# Side-chain swaps in a nanobody against an XRE family transcriptional regulator

The nanobody covers a patch of an XRE family transcriptional regulator made of helices and their adjoining loops, where charged and polar side chains lie alongside small hydrophobic ones. All structures and outcomes here are computed rather than measured, so read each effect on binding as a prediction.

Target: MKLHNRVREFRAKHRISQGDLGKAIHSSRQTISLIERGDYAPSIVLALKIAHVFGVPVEEIFKLEEGEEESGE

Starting nanobody: QLQLVESGGGLVQAGGSMRLSCAASGSISQYYMGWHRQAPGKQRELVAAIIARATIYDDSVKGRFTISRDNTKNTVYLQMNSLKVEDTAVYYCARKDGTSDDGYAYWGQGTQVTVSS

Predicted structure:
């Protein structure tokens, strides 16, 4: 199972920077950048805060998807 | 071109309350809307912002100030309670429109808030 996210997509829809989103959730621009690249999986609290900013269910932004290698065990 | 007009400033005693309004000539829905302030001899600083469904506050005003908006009136508000002399400044409304940290913003001309002890 692999965590996929649409943070960059939603951020662009709302016309805000990584810094703006970071401020809104009491995190850093660098943390947002890492999340967007898939280099950092946010805590459940952080994921819910991001969803709250965008006004959508967290599942609209973050999804566990099966990769070919991961599903093959 | 978007125009922003602040109103509601004036003189108030410390401990008092005041509500600022920012009327926009166009839509503010889903935009970053913020209040900034500039005291004499200081740099302009963020006071509060509203981004989609989230709000941001500078630590110095948290718990005392509340930002809100009415999208049907294209108006942003700043409710200021428990005012301190240190809150004395020109307050500016802004709309940010871009994904860059240094992107352009629209600014109003400002409204003076003076808190007397």
């Amino acid at each position: 199972m692999k965590l996929h996210n649409r943070v960059r997509e939603f951020r662009a829809k709302h016309r805000i920077s990584q810094g703006d989103l970071g401020k809104a959730i009491h995190s850093s621009r660098q943390t947002i950048s890492l999340i967007e690249r898939g280099d950092y999986a946010p805590s459940i609290v952080l994921a819910l805060k991001i969803a709250h900013v965008f006004g959508v269910p967290v599942e609209e932004i973050f999804k566990l998807e099966e990769g070919e290698e991961e599903s093959g065990e | 071109q978007l125009q922003l007009v602040e109103s509601g400033g004036g003189l108030v005693q410390a401990g008092g309350s005041m509500r600022l309004s920012c009327a926009a000539s166009g839509s503010i829905s889903q935009y970053y809307m913020g209040w900034h302030r500039q005291a004499p001899g200081k740099q302009r600083e963020l006071v509060a912002a509203i981004i989609a469904r989230a709000t941001i506050y500078d630590d110095s005003v948290k718990g005392r100030f509340t930002i809100s908006r009415d999208n049907t009136k294209n108006t942003v508000y700043l409710q200021m309670n428990s005012l301190k002399v240190e809150d004395t400044a020109v307050y500016y409304c802004a709309r940010k429109d871009g994904t860059s940290d240094d992107g352009y913003a629209y600014w109003g001309q400002g409204t003076q808030v003076t808190v007397s002890s």

Numbering is sequential along each chain and follows no antibody scheme. Every swap is in the nanobody and is judged against the reference, the best design so far, which changes only when a variant beats it.

Trial 1. Leucine goes in place of Ile56 in CDR2, and isoleucine in place of Gly98 in CDR3. Ile56 rests on target Lys23 and Ala24, while Gly98 grazes target Arg15, Ile16 and Ser17. Predicted recognition of the target is poorer than in the reference. No reliable binding arrangement emerges, so contacts cannot tell us which swap is responsible.

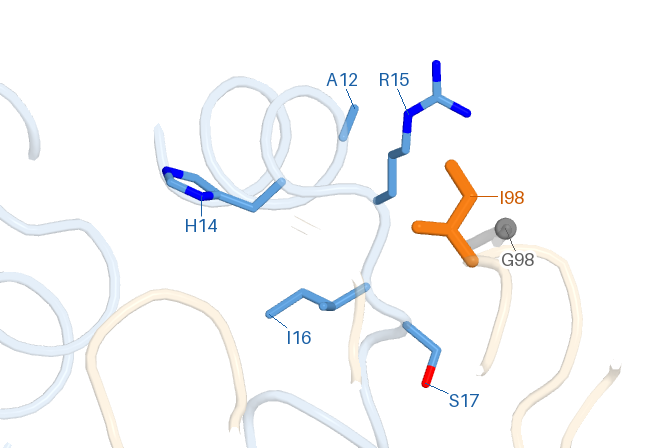
Isoleucine (orange) in place of Gly98 (gray), with target residues including Arg15, Ile16 and Ser17 in blue. Here and below, any dashes link polar atoms that lie close in one sampled model; the text counts only contacts that most of the models share.

Trial 2. Leucines go in place of the lightly engaged Gly98 and of Asp101, which hydrogen-bonds to target Ser17, pairs with target Arg29 and sits near target Asp20. This variant is predicted to bind less favorably than the reference. Its placement is uncertain, but two greasy side chains may suit this polar area poorly.

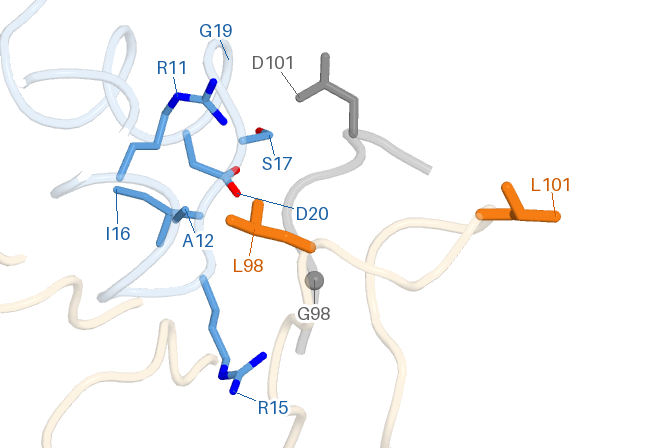
Leucines in place of Gly98 and Asp101, with target Arg15, Ser17 and Asp20.

Trial 3. Aspartate goes in place of Gly98, at the edge of the target's Arg15 to Ser17 loop. The modeled complex is about as stable as before. Asp98 only brushes target Arg15 and Ile16, and nanobody Asp97 loses its salt bridge to that arginine. Glycine is apparently not essential here.

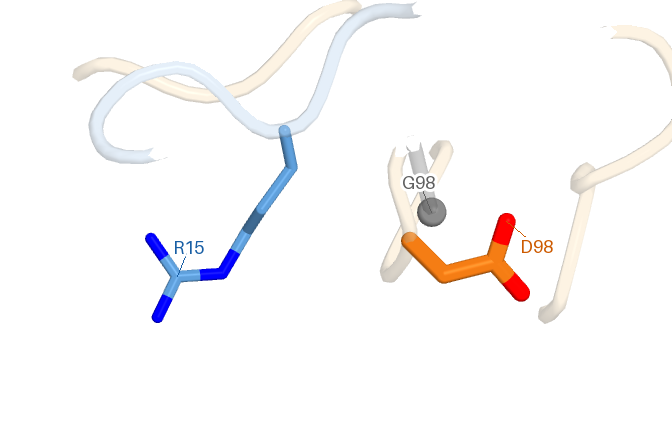
Aspartate in place of Gly98, with target Arg15.

Trial 4. Asparagine goes in place of Gln30 in CDR1, which skims target His14, and serine in place of Thr99, which lies against target Ala12, Arg15 and Ile16. According to the model, binding is essentially unaffected. Asn30 stays peripheral, and the nanobody's Asp97 salt bridge drops out. Ser99 gives up packing but makes a backbone hydrogen bond with target Ser17, perhaps an even trade.

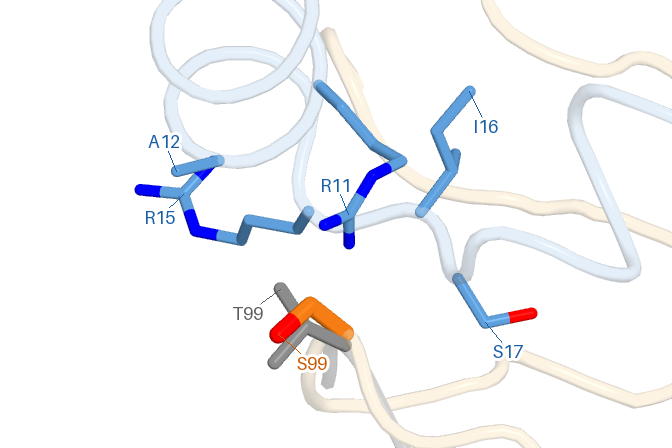
Serine in place of Thr99, with target Ala12, Arg15, Ile16 and Ser17.

Trial 5. Leucine goes in place of Ala54, a CDR2 residue just within reach of target Ala24 and Val53. The swap impairs predicted binding. The complex has no dependable geometry, though one possibility is that there is too little room for a larger side chain.

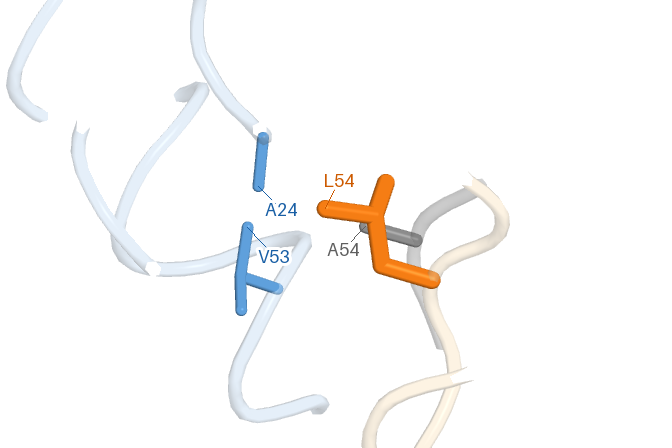
Leucine in place of Ala54, with target Ala24 and Val53.

Trial 6. Leucine goes in place of Thr99, which contacts target Ala12, Arg15 and Ile16, and tyrosine in place of Ser100, which grazes target Ser17. The modeled variant behaves much like the reference. Leu99 meets target Arg11 and Ala12, with a backbone hydrogen bond to the former, while Tyr100 hardly engages. Any gain may be offset by lost contacts at nanobody Lys96 and Asp97.

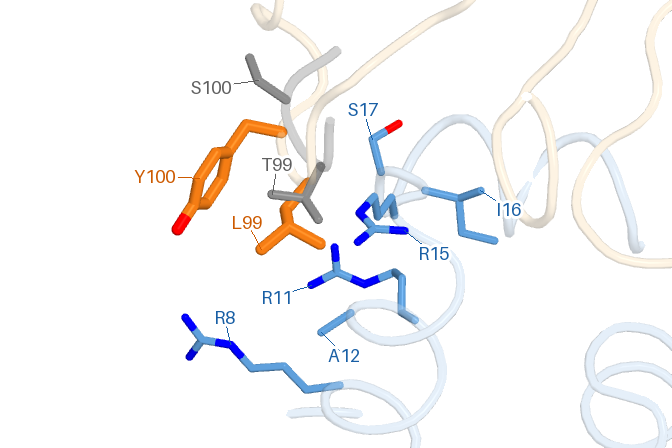
Leucine in place of Thr99 and tyrosine in place of Ser100, with target Arg8, Arg11, Ala12 and Ser17.

Trial 7. Glycine goes in place of Gln30, which skims target His14, and proline in place of Tyr32, which leans on target Asp20. Predicted recognition is greatly improved, and both swaps enter the reference. Pro32 sits against target Arg15 and Gly30 makes only glancing contact, while nanobody Lys96 loses its packing and Asp97 its salt bridge. A flexible glycine and a rigid proline may together reshape CDR1 around the arginine.

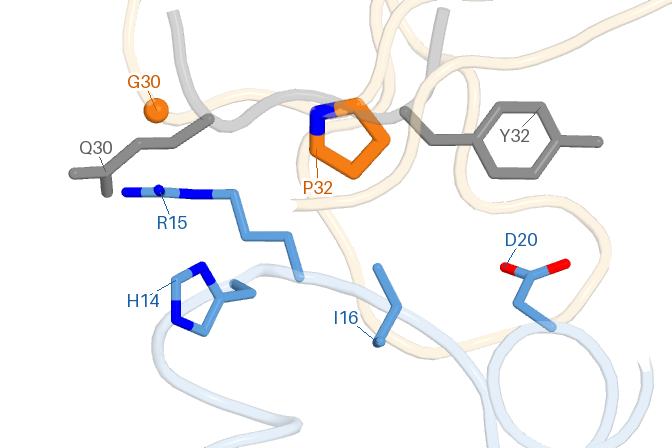
Glycine in place of Gln30 and proline in place of Tyr32, with target His14, Arg15 and Asp20.

Trial 8. Glutamate goes in place of Tyr31, which lies against target Arg15, and phenylalanine in place of Ala54, now resting on target Val53. The variant is computed to bind far less favorably, with no trustworthy placement. Losing the aromatic ring beside the arginine, crowding the valine, or both could be responsible.

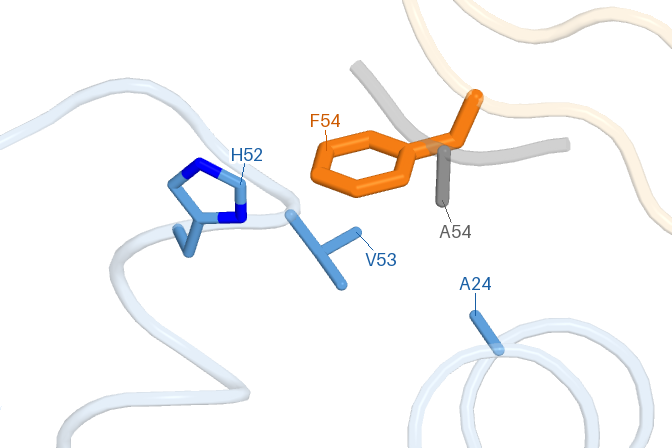
Phenylalanine in place of Ala54, with target Ala24, His52 and Val53.

Trial 9. Arginine goes in place of Lys96, which forms a salt bridge with target Asp20, and serine in place of Asp101, the partner of target Ser17 and Arg29. The modeled complex is destabilized. Arg96 keeps the salt bridge, but Ser101 holds no steady contact, making the missing aspartate the likelier cause.

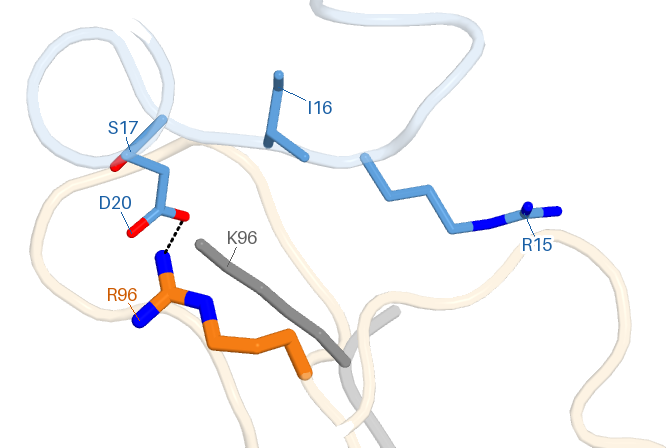
Arginine in place of Lys96, with target Arg15 and Asp20.

Trial 10. Arginine again goes in place of Lys96, opposite target Asp20, now with glutamate in place of Asp97, which brushes target Arg15. According to the model, binding is about unchanged. Both positions keep their contacts, and nanobody Ile56 and Thr99 gain some packing. Arginine seems tolerable, which again points to Ser101 in the previous trial.

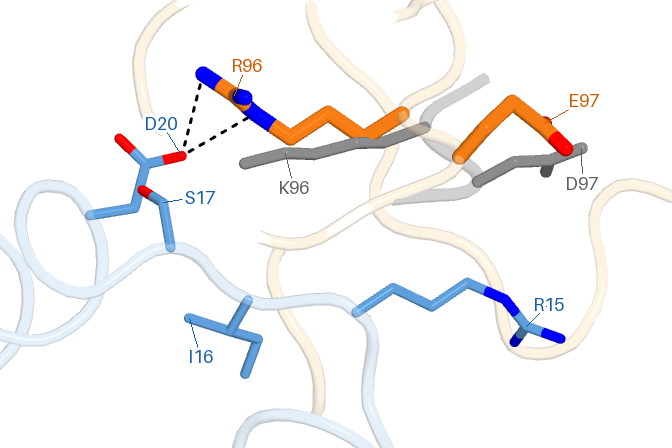
Arginine in place of Lys96 and glutamate in place of Asp97, with target Arg15 and Asp20.

Trial 11. Tyrosine goes in place of Ile51, a CDR2 residue lying across target Ile16, Asp20 and Ala24. The swap greatly improves predicted binding and is carried forward. Tyr51 still covers target Ile16 and Asp20 and adds a hydrogen bond to the aspartate, a plausible source of the gain. Nanobody Lys96 and Asp97 gain hydrogen bonds to target Arg15, while nanobody Ala52 loses its packing and Arg53 its backbone bond with target Val53.

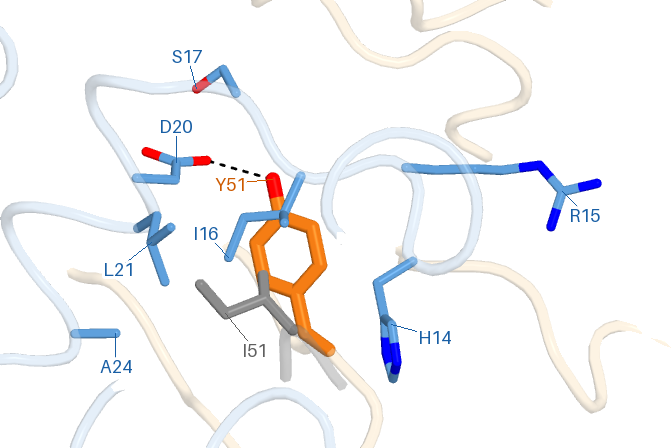
Tyrosine in place of Ile51, with target Ile16, Asp20 and Ala24.

Trial 12. Histidine goes in place of Arg53, and glutamate in place of Asp97. Arg53 hydrogen-bonds to the backbone of target His52 and rests on target Val53 and Gly55, while Asp97 makes a backbone hydrogen bond to target Arg15. The modeled variant behaves as an improved binder, and both swaps are kept. His53 retains only the packing, Glu97 keeps the backbone bond, and nanobody Ala54 settles against target Val53. Histidine may fit more snugly, though its effect is not isolated.

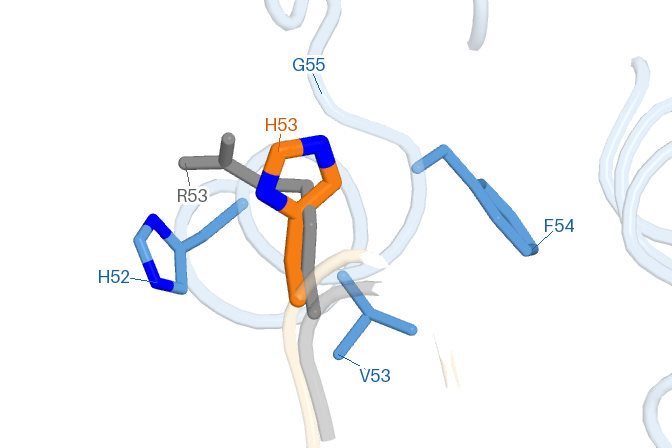
Histidine in place of Arg53, with target His52, Val53 and Gly55.

Trial 13. Glutamate goes in place of His53, which covers target Val53 and Gly55. Predicted recognition is far poorer than in the reference. Glu53 keeps the valine contact but loses the glycine, and nanobody Thr99 shifts from target Ala12 to Arg15. A carboxylate is probably costly to desolvate against this uncharged spot.

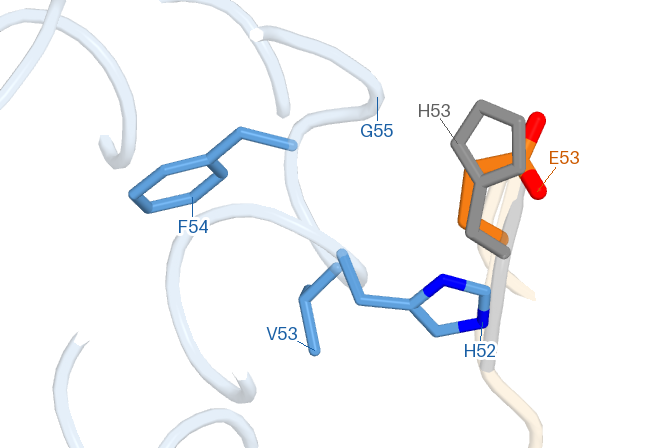
Glutamate in place of His53, with target Val53 and Gly55.

Trial 14. Alanine goes in place of Pro32, which presses against target Arg15, and isoleucine in place of Lys96, which hydrogen-bonds to that arginine's backbone. The variant is predicted to bind far less favorably and finds no convincing orientation. Isoleucine's side chain cannot donate a hydrogen bond, and alanine may loosen CDR1, but the two effects cannot be separated.

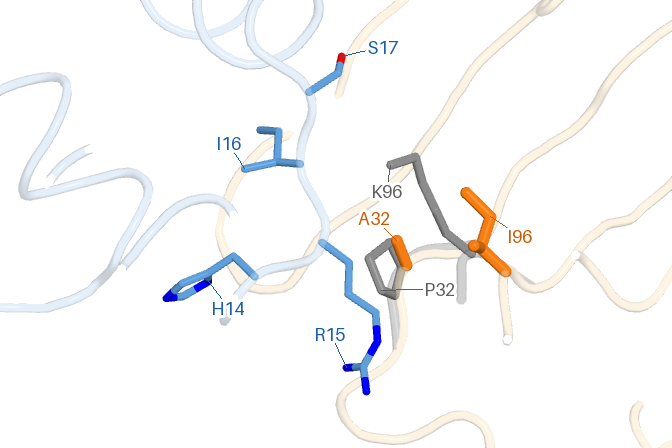
Alanine in place of Pro32 and isoleucine in place of Lys96, laid onto the earlier design's pose beside target His14 to Ser17.

Trial 15. Asparagine goes in place of Ser100, which only skims target Ser17. The stability of the modeled complex is essentially unaffected. Asn100 is just as loosely engaged, suggesting that this side chain contributes little.

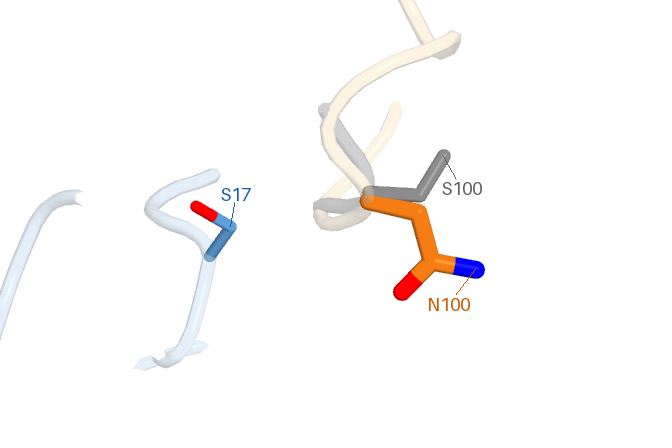
Asparagine in place of Ser100, with target Ser17.

Trial 16. Tyrosine goes in place of Pro32, which contacts target Arg15, and glutamine in place of His53, which contacts target Val53 and Gly55. According to the model, binding drops sharply. No reliable structure shows why, although undoing the proline's constraint on CDR1 or removing histidine's flat ring could each matter.

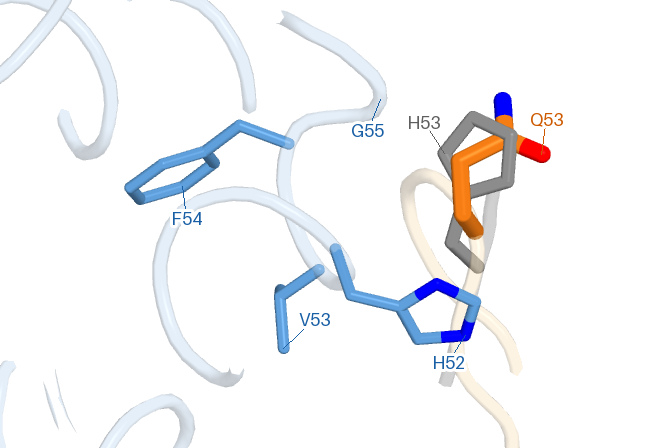
Glutamine in place of His53, with target Val53 and Gly55.

Trial 17. Leucine goes in place of Ile56, which spans target Asp20, Lys23 and Ala24, and asparagine in place of Asp101, which hydrogen-bonds to target Ser17 near the like charge of target Asp20. The pair impairs predicted binding. Both new residues keep their partners and the charge clash is gone, so direct contacts do not explain the result. Lost packing at nanobody Ala54 and Thr99 hints at a wider shift.

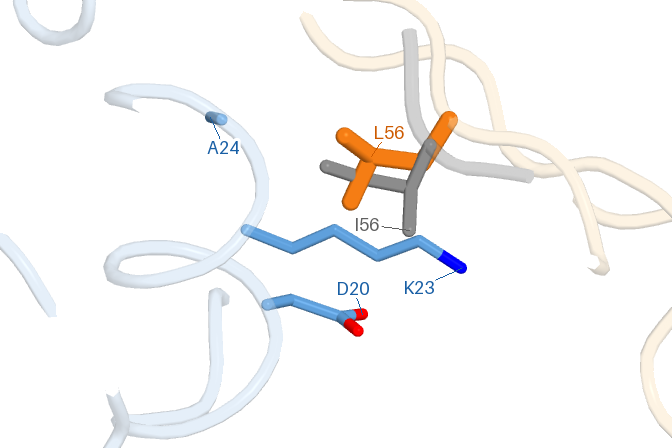
Leucine in place of Ile56, with target Asp20, Lys23 and Ala24.

Trial 18. Isoleucine goes in place of Pro32, beside target Arg15, and methionine in place of Ile56, on target Asp20, Lys23 and Ala24. The modeled variant behaves as a badly compromised binder. Its position is unresolved, but since both new residues are hydrophobic, shape may matter more than greasiness at one or both sites.

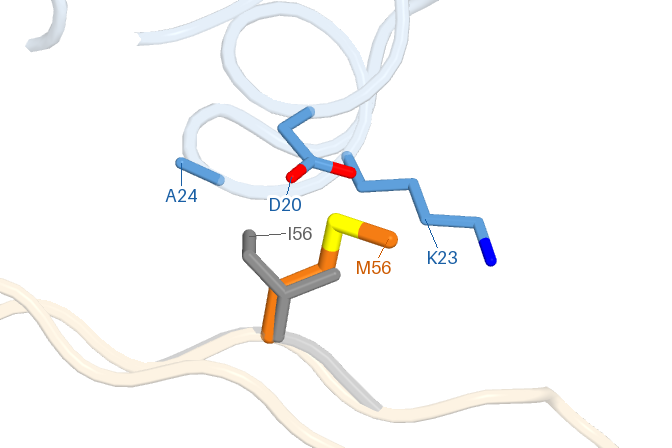
Methionine in place of Ile56, laid onto the earlier design's pose beside target Asp20, Lys23 and Ala24.

Trial 19. Phenylalanine goes in place of Tyr51, which rests on target Ile16 and Asp20 and hydrogen-bonds to the latter. Predicted recognition is poorer than in the reference. Phe51 keeps the packing and reaches target Ala24, but the hydrogen bond is gone and several other contacts rearrange. Since only the hydroxyl is removed, its bond to the aspartate probably accounts for part of tyrosine's advantage.

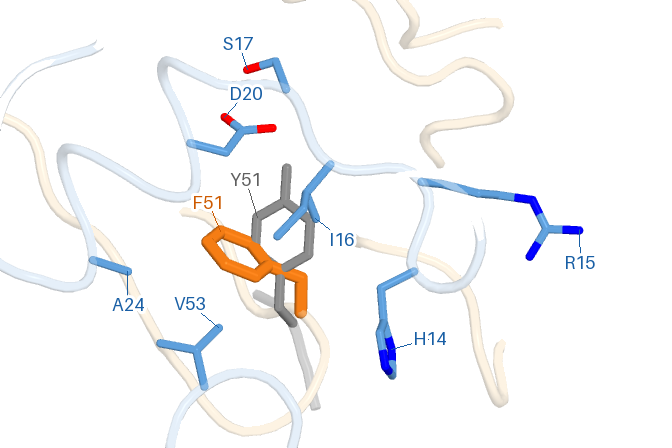
Phenylalanine in place of Tyr51, with target Ile16, Asp20 and Ala24.

The best design overall is that of trial 12, predicted to bind far better than the start, with a confidently modeled interface. It carries Gly30, Pro32, Tyr51, His53 and Glu97.

Final nanobody: QLQLVESGGGLVQAGGSMRLSCAASGSISGYPMGWHRQAPGKQRELVAAIYAHATIYDDSVKGRFTISRDNTKNTVYLQMNSLKVEDTAVYYCARKEGTSDDGYAYWGQGTQVTVSS

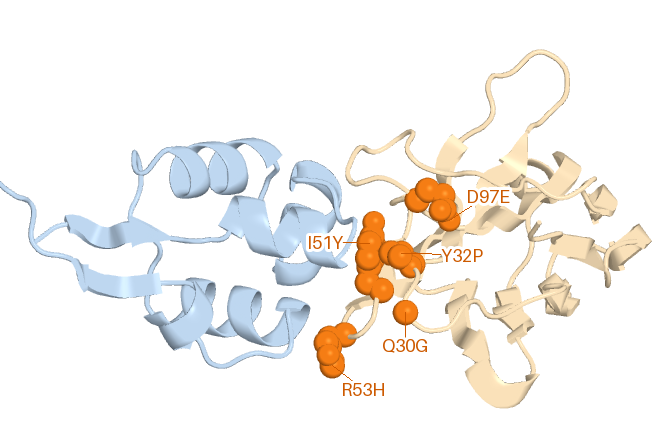
The final complex, with the target pale blue, the nanobody pale orange and side chains that differ from the start as orange spheres.

The predictions favor a binder that surrounds target Arg15, with the rings of Tyr31 and Pro32 against it and backbone-mediated hydrogen bonds from Lys96 and Glu97. Proline's benefit is seen only together with Gly30. In CDR2, they favor a tyrosine at 51 that both covers target Ile16 and hydrogen-bonds to target Asp20. Histidine at 53 and a small residue at 54 suit the area around target Val53, and isoleucine at 56 suits the helix bearing target Lys23 and Ala24. In CDR3, Thr99 and Asp101 hold target Ser17, although nanobody positions 99 and 100 tolerate change.

The clearest things to avoid in the nanobody are glutamate at 53, bulk at 54 and loss of the hydroxyl at 51. Large hydrophobic residues at 98 and replacements of Tyr31, Pro32, Ile56 or Asp101 are also disfavored in the predictions, as is isoleucine at 96, though that evidence comes only from paired swaps.